The target is a KTSC domain-containing protein from Verrucomicrobiales.

Target sequence: MNTKQIHQWRASAAINSDASELALQFTDGTQGVFKNLPPMRLAALVAVLESSQRAFVTLDGSNQPWISNAPNAPGE

Starting antibody Fv, each chain numbered sequentially: VH: EVQLQQSGAELVRAGSSVKMSCKASGYTFTDFAMNWVKQRPGQGLEWIGYISAYFGSTKYNEKFKGKTTLTVDKSSSTAYMQLRSLTSEDSAVYFCARVLKQPEHTGFAYWGQGTTLTVSS VL: DIQMTQTTSSLSASLGDRVTISCRASQDISNYLNWYQQKPDGTVSLLIYYASKLASGVPSRFSGSGSGTDYSLTISNLEQEDIATYFCQQSRSLPWTFGGGTKLEIK

In silico complex, binder last:
Amino acid sequence: MNTKQIHQWRASAAINSDASELALQFTDGTQGVFKNLPPMRLAALVAVLESSQRAFVTLDGSNQPWISNAPNAPGE
Amino acid sequence: EVQLQQSGAELVRAGSSVKMSCKASGYTFTDFAMNWVKQRPGQGLEWIGYISAYFGSTKYNEKFKGKTTLTVDKSSSTAYMQLRSLTSEDSAVYFCARVLKQPEHTGFAYWGQGTTLTVSS
Amino acid sequence: DIQMTQTTSSLSASLGDRVTISCRASQDISNYLNWYQQKPDGTVSLLIYYASKLASGVPSRFSGSGSGTDYSLTISNLEQEDIATYFCQQSRSLPWTFGGGTKLEIK
Repeated sequence: MNTKQIHQWRASAAINSDASELALQFTDGTQGVFKNLPPMRLAALVAVLESSQRAFVTLDGSNQPWISNAPNAPGE
Repeated sequence: EVQLQQSGAELVRAGSSVKMSCKASGYTFTDFAMNWVKQRPGQGLEWIGYISAYFGSTKYNEKFKGKTTLTVDKSSSTAYMQLRSLTSEDSAVYFCARVLKQPEHTGFAYWGQGTTLTVSS
Repeated sequence: DIQMTQTTSSLSASLGDRVTISCRASQDISNYLNWYQQKPDGTVSLLIYYASKLASGVPSRFSGSGSGTDYSLTISNLEQEDIATYFCQQSRSLPWTFGGGTKLEIK
């Protein structure tokens, strides 16, 4: 399992469509840009990002990345 | 599909600077960072650094800090690498490369053809 | 910095052979290990990522294995086009670092 701390992020959503994106910059300097998120998913992800001063992306043993306000995958 | 087209070979004098380019196509340029790799004959491969095409931020291998400046031009989907104060140690082939997928580094799946730099005295 | 060591710098084998190229990391890299092929013309391509996952379009005669600090690339049924230099690379932590390479020649 690999965890990266988020340094900064930007969320964008179209006013007149479901188009959206979430861009992340990690403290190691790498990036991730995620597009075409359903509006409710983007809102949920932003809520996690806003919930503390530290947020993380964790890659579990599957192919699923997680955003969390703790440095571990869900279920811990 | 995804293609990284680098600028042509350079022959430059020691002490000068050079700026080489890497034009990306086949994907949305801002979705991925661009990495740069140096290869001297007999020295193998060295990661120089990368630049976030989305954020414009850079991360350099400490060995190349001060030698290298990375920039992007989003409108032309082009990344640039400038090398300053050139010496014979800078003579090498330079590659641009993009990772397979994000957020983890899962290998450089796409490589440019390389730009050969020769520094003369 | 994590140092990557390929102790065999060159290797000679016959067509049809099975060859194994080794790579060792100076600390645990948790399978964040990639393999590249550089052809004689200088062209570099990704063969294996995450220790054992085959990159798109790569023949199945290539396979990767290992864990922790010890990793291997195996080429079964060696072909003429496999003349190349093979590099391992860790992507666990910055700076990303490469092994010194193993040059494969066919006798």

All structures and binding effects here are computed predictions, not laboratory measurements.

Problem: Light Y32 rests against target N2. What does Y32N do?

Solution: Predicted binding is about the same, so the starting antibody remains the template, the best design so far. A hydrogen bond to target N2 appears to compensate for the lost ring.

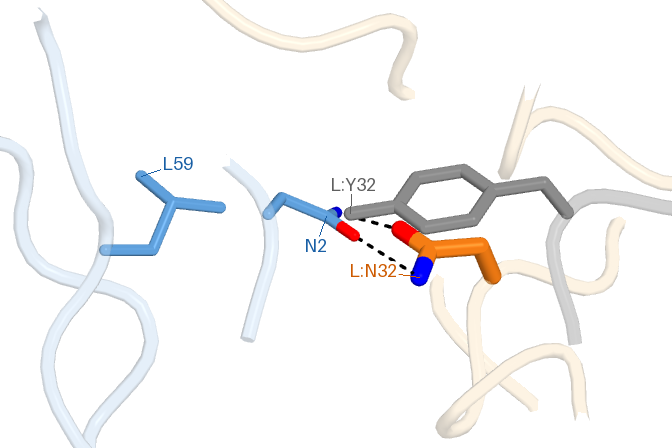
Light Y32N near target N2 and L59, with the old side chain gray, the new orange and target residues blue. Here and below, any dashes link polar atoms that lie close in one sampled model; the discussion ignores those that don't recur across predictions.

Problem: Heavy Y50 lies against target G29 and T30, hydrogen-bonding to the G29 backbone. How does Y50S fare?

Solution: It ranks about level and is not kept. Serine only grazes target G29, but gains elsewhere, including a hydrogen bond from heavy E104 to target N63, may offset the loss.

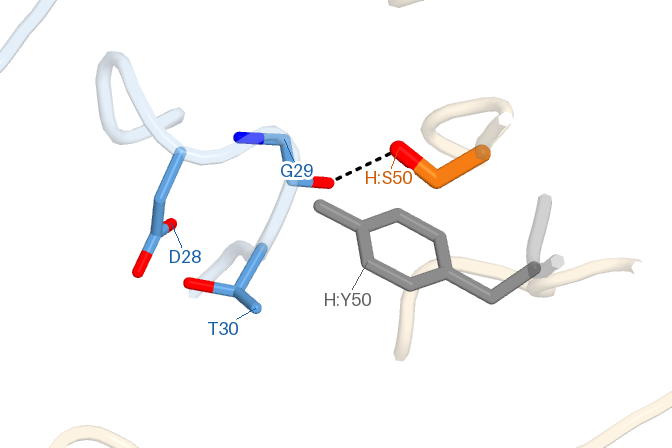
Heavy Y50S beside target D28, G29 and T30.

Problem: Heavy S52 hydrogen-bonds to target Q31, and light Y32 touches target N2. What follows from heavy S52I with light Y32L?

Solution: The calculation strongly disfavors the pair and finds no reliable binding arrangement. Isoleucine is bulkier and lacks serine's hydroxyl, a plausible cause, though neither mutation is tested alone.

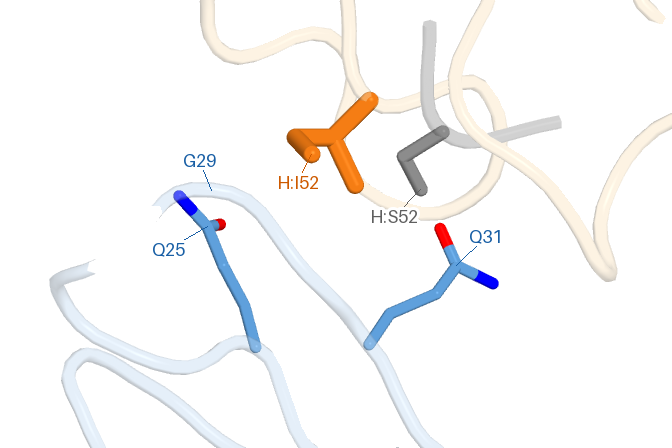
Heavy S52I with target Q25, G29 and Q31.

Problem: Heavy Y54 contacts target R10, E21, A23 and V33, hydrogen-bonding to E21 and, through its backbone, Q31. What happens with Y54A?

Solution: The design ranks far worse and cannot be placed with confidence. A methyl group probably cannot replace the ring's broad surface and polar tip.

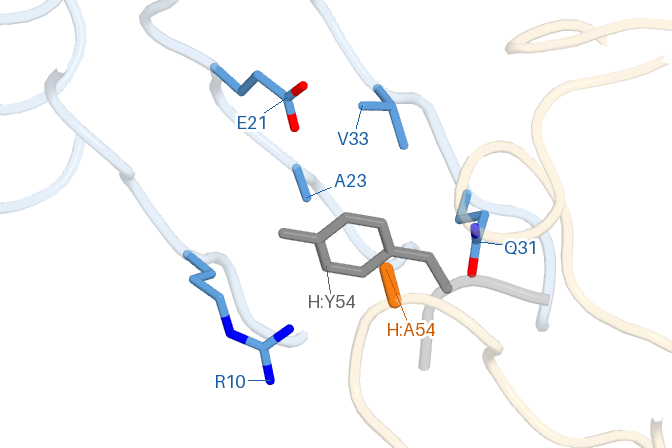
Heavy Y54A among target R10, E21, A23 and V33.

Problem: Heavy A33 touches target Q31, heavy H105 has no lasting contact, and light Y32 meets target N2. How do heavy A33P, heavy H105P and light Y32H perform together?

Solution: Predicted affinity is higher, and this design becomes the template. Heavy P33 still meets target Q31, heavy P105 lacks a steady partner, and light H32 touches target M1. Heavy Y54 gains a backbone hydrogen bond to target R10, and heavy F55 reaches target W9. The prolines may stiffen their loops, but no single mutation can be credited.

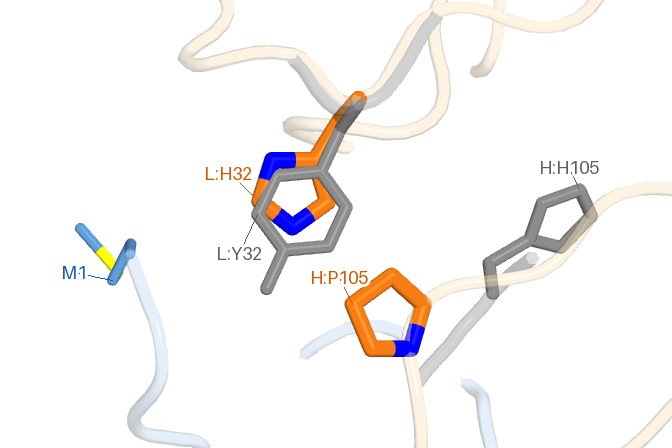
Light Y32H and heavy H105P with target M1, the old binder overlaid on the new pose.

Problem: Heavy T30 and P103 hydrogen-bond through their backbones to target Q31 and K4 respectively, and the proline touches target F26 and F34. What about T30H with P103Q?

Solution: Predicted affinity hardly changes, and the template stays. Those contacts persist, while glutamine adds target G32 and a backbone hydrogen bond with Q31. Losses at neighboring heavy Q102 may cancel the gains.

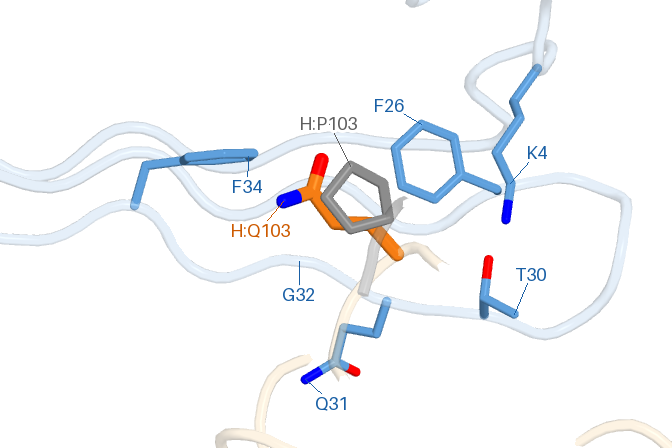
Heavy P103Q near target K4, F26, G32 and F34.

Problem: What does heavy P103L alone do at that contact with target K4, F26 and F34?

Solution: Predicted binding is stronger, and the mutation joins the template. Leucine nestles against target F26, F34 and P65, while its backbone bonds to target K4, T30 and Q31. A larger nonpolar side chain likely suits this hydrophobic patch.

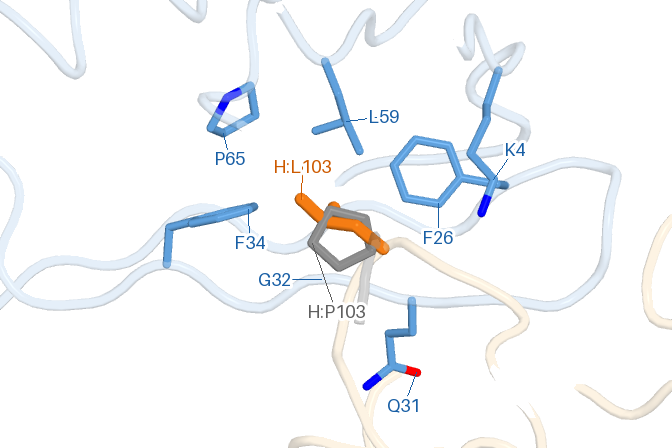
Heavy P103L among target F26, F34, L59 and P65.

Problem: Heavy P33 sits against target Q31. How does P33T compare?

Solution: The calculation favors it, so it is carried forward. Threonine keeps that contact and hydrogen-bonds to the backbone of target G29, which proline cannot do. This bond probably helps, as may a new contact between heavy V99 and target T30.

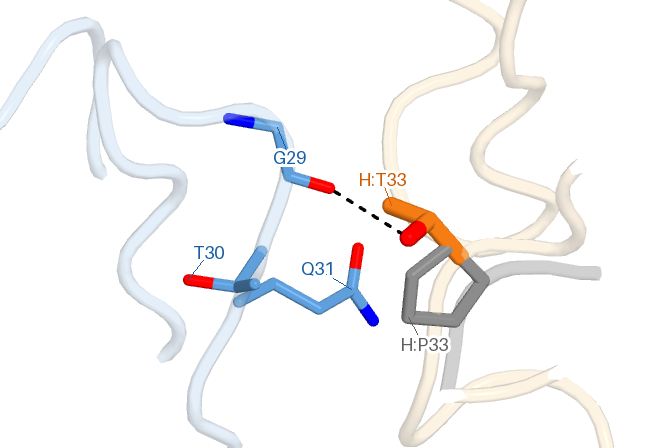
Heavy P33T beside target G29, T30 and Q31.

Problem: Heavy F32 only brushes target Q31. What comes of F32W?

Solution: Predicted affinity is much lower. Tryptophan also just brushes target Q31, while hydrogen bonds from heavy T30 to target Q31 and heavy T33 to target G29 disappear. The larger ring may displace its loop.

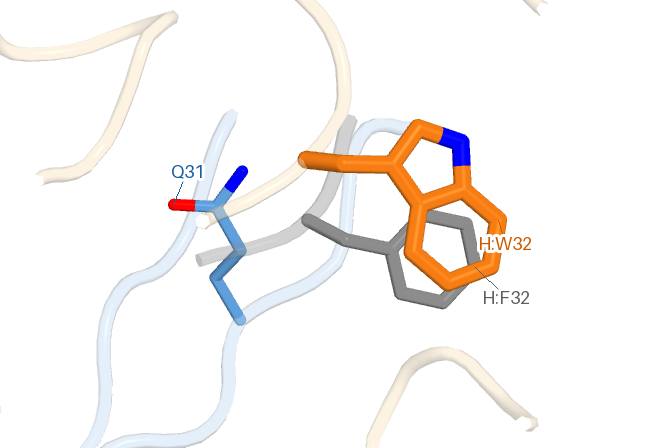
Heavy F32W near target Q31.

Problem: Heavy S52 hydrogen-bonds to target Q31. What is the effect of S52T?

Solution: The design ranks far worse. Threonine leans on target Q25 and loses the hydrogen bond despite having a hydroxyl. Together with the design containing S52I, this suggests little room for a branched side chain.

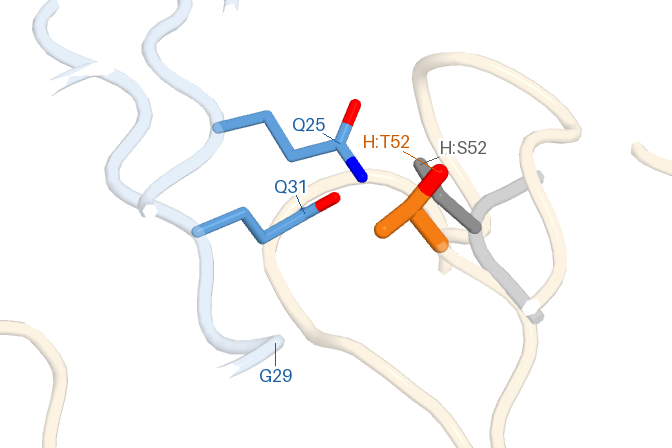
Heavy S52T with target Q25, G29 and Q31.

Problem: Heavy D31 forms a salt bridge with target K35, heavy Y50 touches target G29, and light W96 meets target T30. How do heavy D31G, heavy Y50K and light W96V fare?

Solution: Predicted binding is much weaker. Glycine keeps a backbone bond to target Q31 but loses the salt bridge, and valine makes no lasting contact. Lysine touches target T30 and brings its positive charge near target K4. Lost attraction and added repulsion could both contribute.

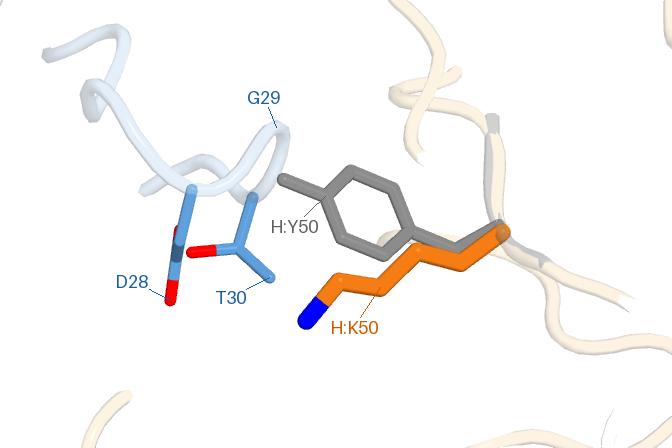
Heavy Y50K near target D28, G29 and T30, the old binder overlaid on the new pose.

Problem: Heavy Y54 contacts target R10, E21, A23 and V33; heavy Q102 meets target K4 and G32; heavy L103 touches target F26, F34 and P65. What do Y54V, Q102K and L103G do together?

Solution: They are strongly disfavored by the calculation, which yields no trustworthy complex. Shrinking two large side chains probably removes too much contact surface, consistent with Y54A, though the three effects cannot be separated.

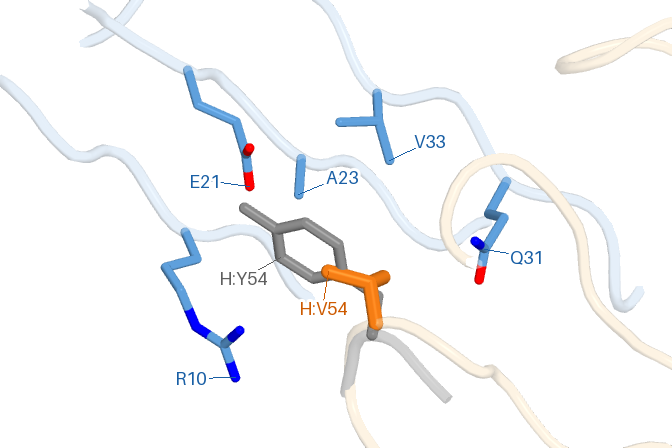
Heavy Y54V among target R10, E21, A23 and V33.

Problem: Heavy F55 spans target Q8, W9, R10, A23, L24 and Q25. Where does F55Y rank?

Solution: It ranks far worse. Tyrosine hydrogen-bonds to the backbones of target R10 and A23 but leaves W9 and L24, and heavy Y54 loses its backbone bond to target R10. Accommodating the hydroxyl seems to pull the ring out of place.

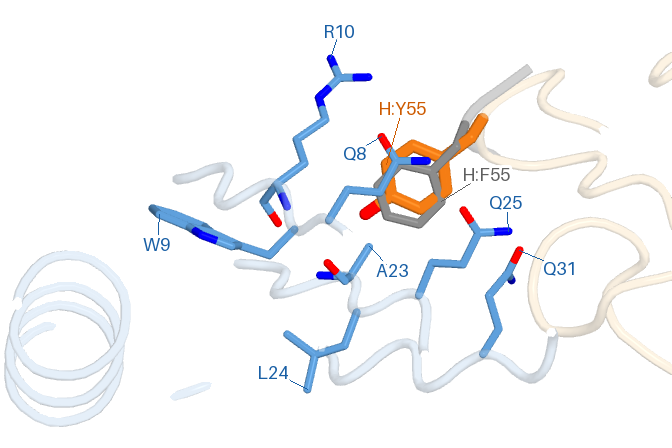
Heavy F55Y against target W9, R10, A23 and L24.

Problem: Light L94 leans on target D28. What does L94V change?

Solution: Predicted affinity is lower, although valine still touches target D28. The shorter side chain may fit less closely, but heavy-chain contacts are both gained and lost, leaving no clear explanation.

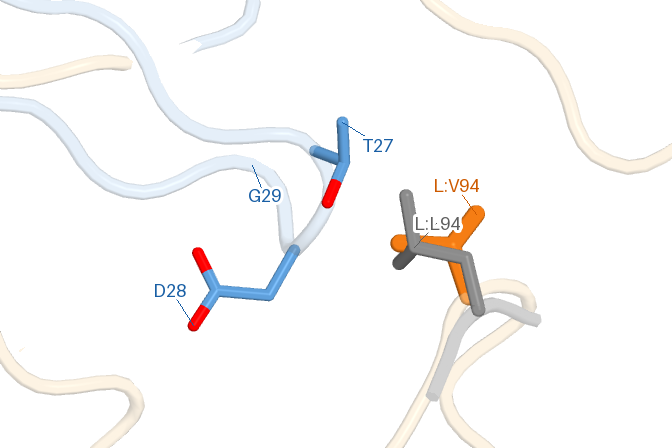
Light L94V beside target T27, D28 and G29.

Problem: Heavy G56 has no steady partner, and light W96 rests on target T30. What results from heavy G56L with light W96K?

Solution: The design ranks better and becomes the template. Leucine makes no lasting contact, and lysine only skims target D28 and T30. Meanwhile heavy Q102 gains contacts with target Q31 and V33, and heavy L103 reaches target L59. That loop may settle better, or acidic target D28 may attract the lysine; neither mutation is isolated.

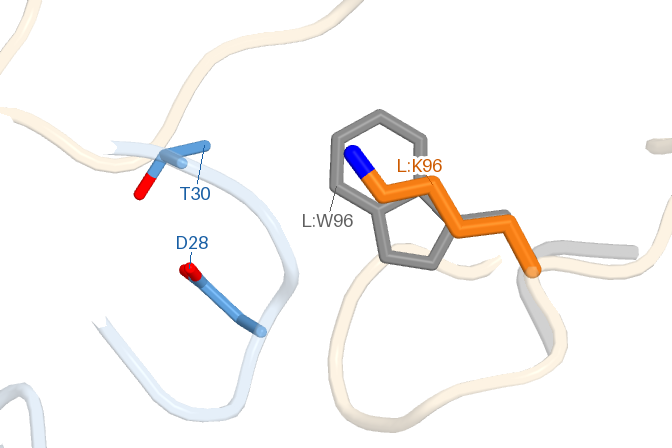
Light W96K near target D28 and T30.

Problem: Heavy F55 still covers target Q8 to R10 and A23 to Q25. How does F55T do?

Solution: Predicted binding is far weaker. Threonine touches only target R10 and Q25, hydrogen-bonding to the latter, which apparently cannot make up for the ring's coverage.

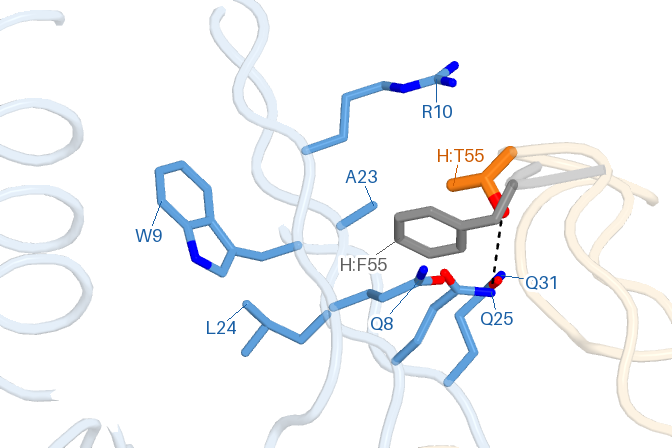
Heavy F55T with target Q8, R10, A23 and Q25.

Problem: Heavy F55 covers that same surface, and heavy S57 hydrogen-bonds to target Q25. What about F55V with S57N?

Solution: The calculation disfavors the pair. Valine touches target Q25 and bonds through its backbone to R10, while asparagine hydrogen-bonds to target Q8 and Q25. Losing the ring probably outweighs these bonds, although asparagine's own effect is unknown.

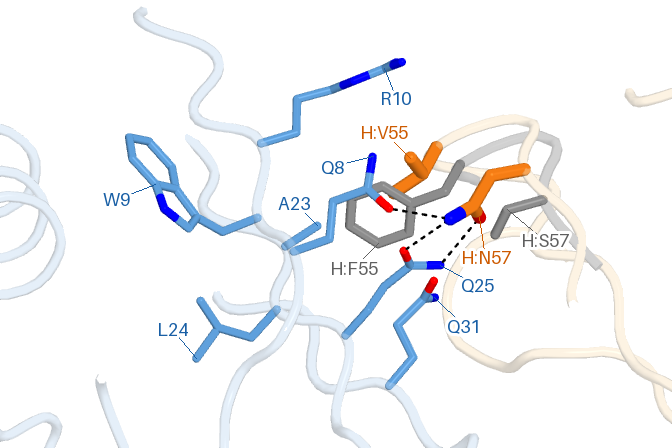
Heavy F55V and S57N near target Q8, R10 and Q25.

The best design carries heavy A33T, G56L, P103L and H105P with light Y32H and W96K. It ranks far better than the start, and its interface is confidently modelled.

Final sequence: VH: EVQLQQSGAELVRAGSSVKMSCKASGYTFTDFTMNWVKQRPGQGLEWIGYISAYFLSTKYNEKFKGKTTLTVDKSSSTAYMQLRSLTSEDSAVYFCARVLKQLEPTGFAYWGQGTTLTVSS VL: DIQMTQTTSSLSASLGDRVTISCRASQDISNHLNWYQQKPDGTVSLLIYYASKLASGVPSRFSGSGSGTDYSLTISNLEQEDIATYFCQQSRSLPKTFGGGTKLEIK

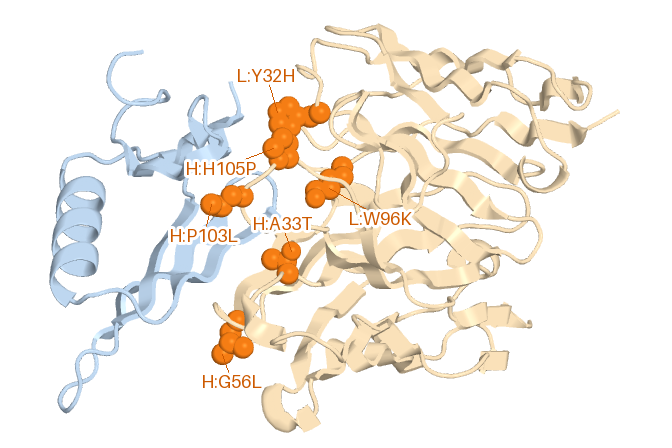
The final complex, with the target pale blue, the binder pale orange and mutated side chains as orange spheres.

Against this target, the predictions favor aromatic rings across the strands: tyrosine at heavy 54, bonding to target E21, and phenylalanine at heavy 55. They favor leucine at heavy 103 for the hydrophobic patch around target F26 and F34, and small hydroxyl residues, heavy T33 and S52, for target G29 and Q31. The best design also retains heavy D31 opposite target K35 and light L94 against target D28.

Light 32 and heavy 50 tolerate some change. The predictions argue against added bulk at heavy 32, branching at heavy 52, smaller residues at heavy 54, heavy 55 or light 94, and possibly positive charge near target K4. At heavy 55, they favor keeping the ring's close fit over adding hydrogen bonds.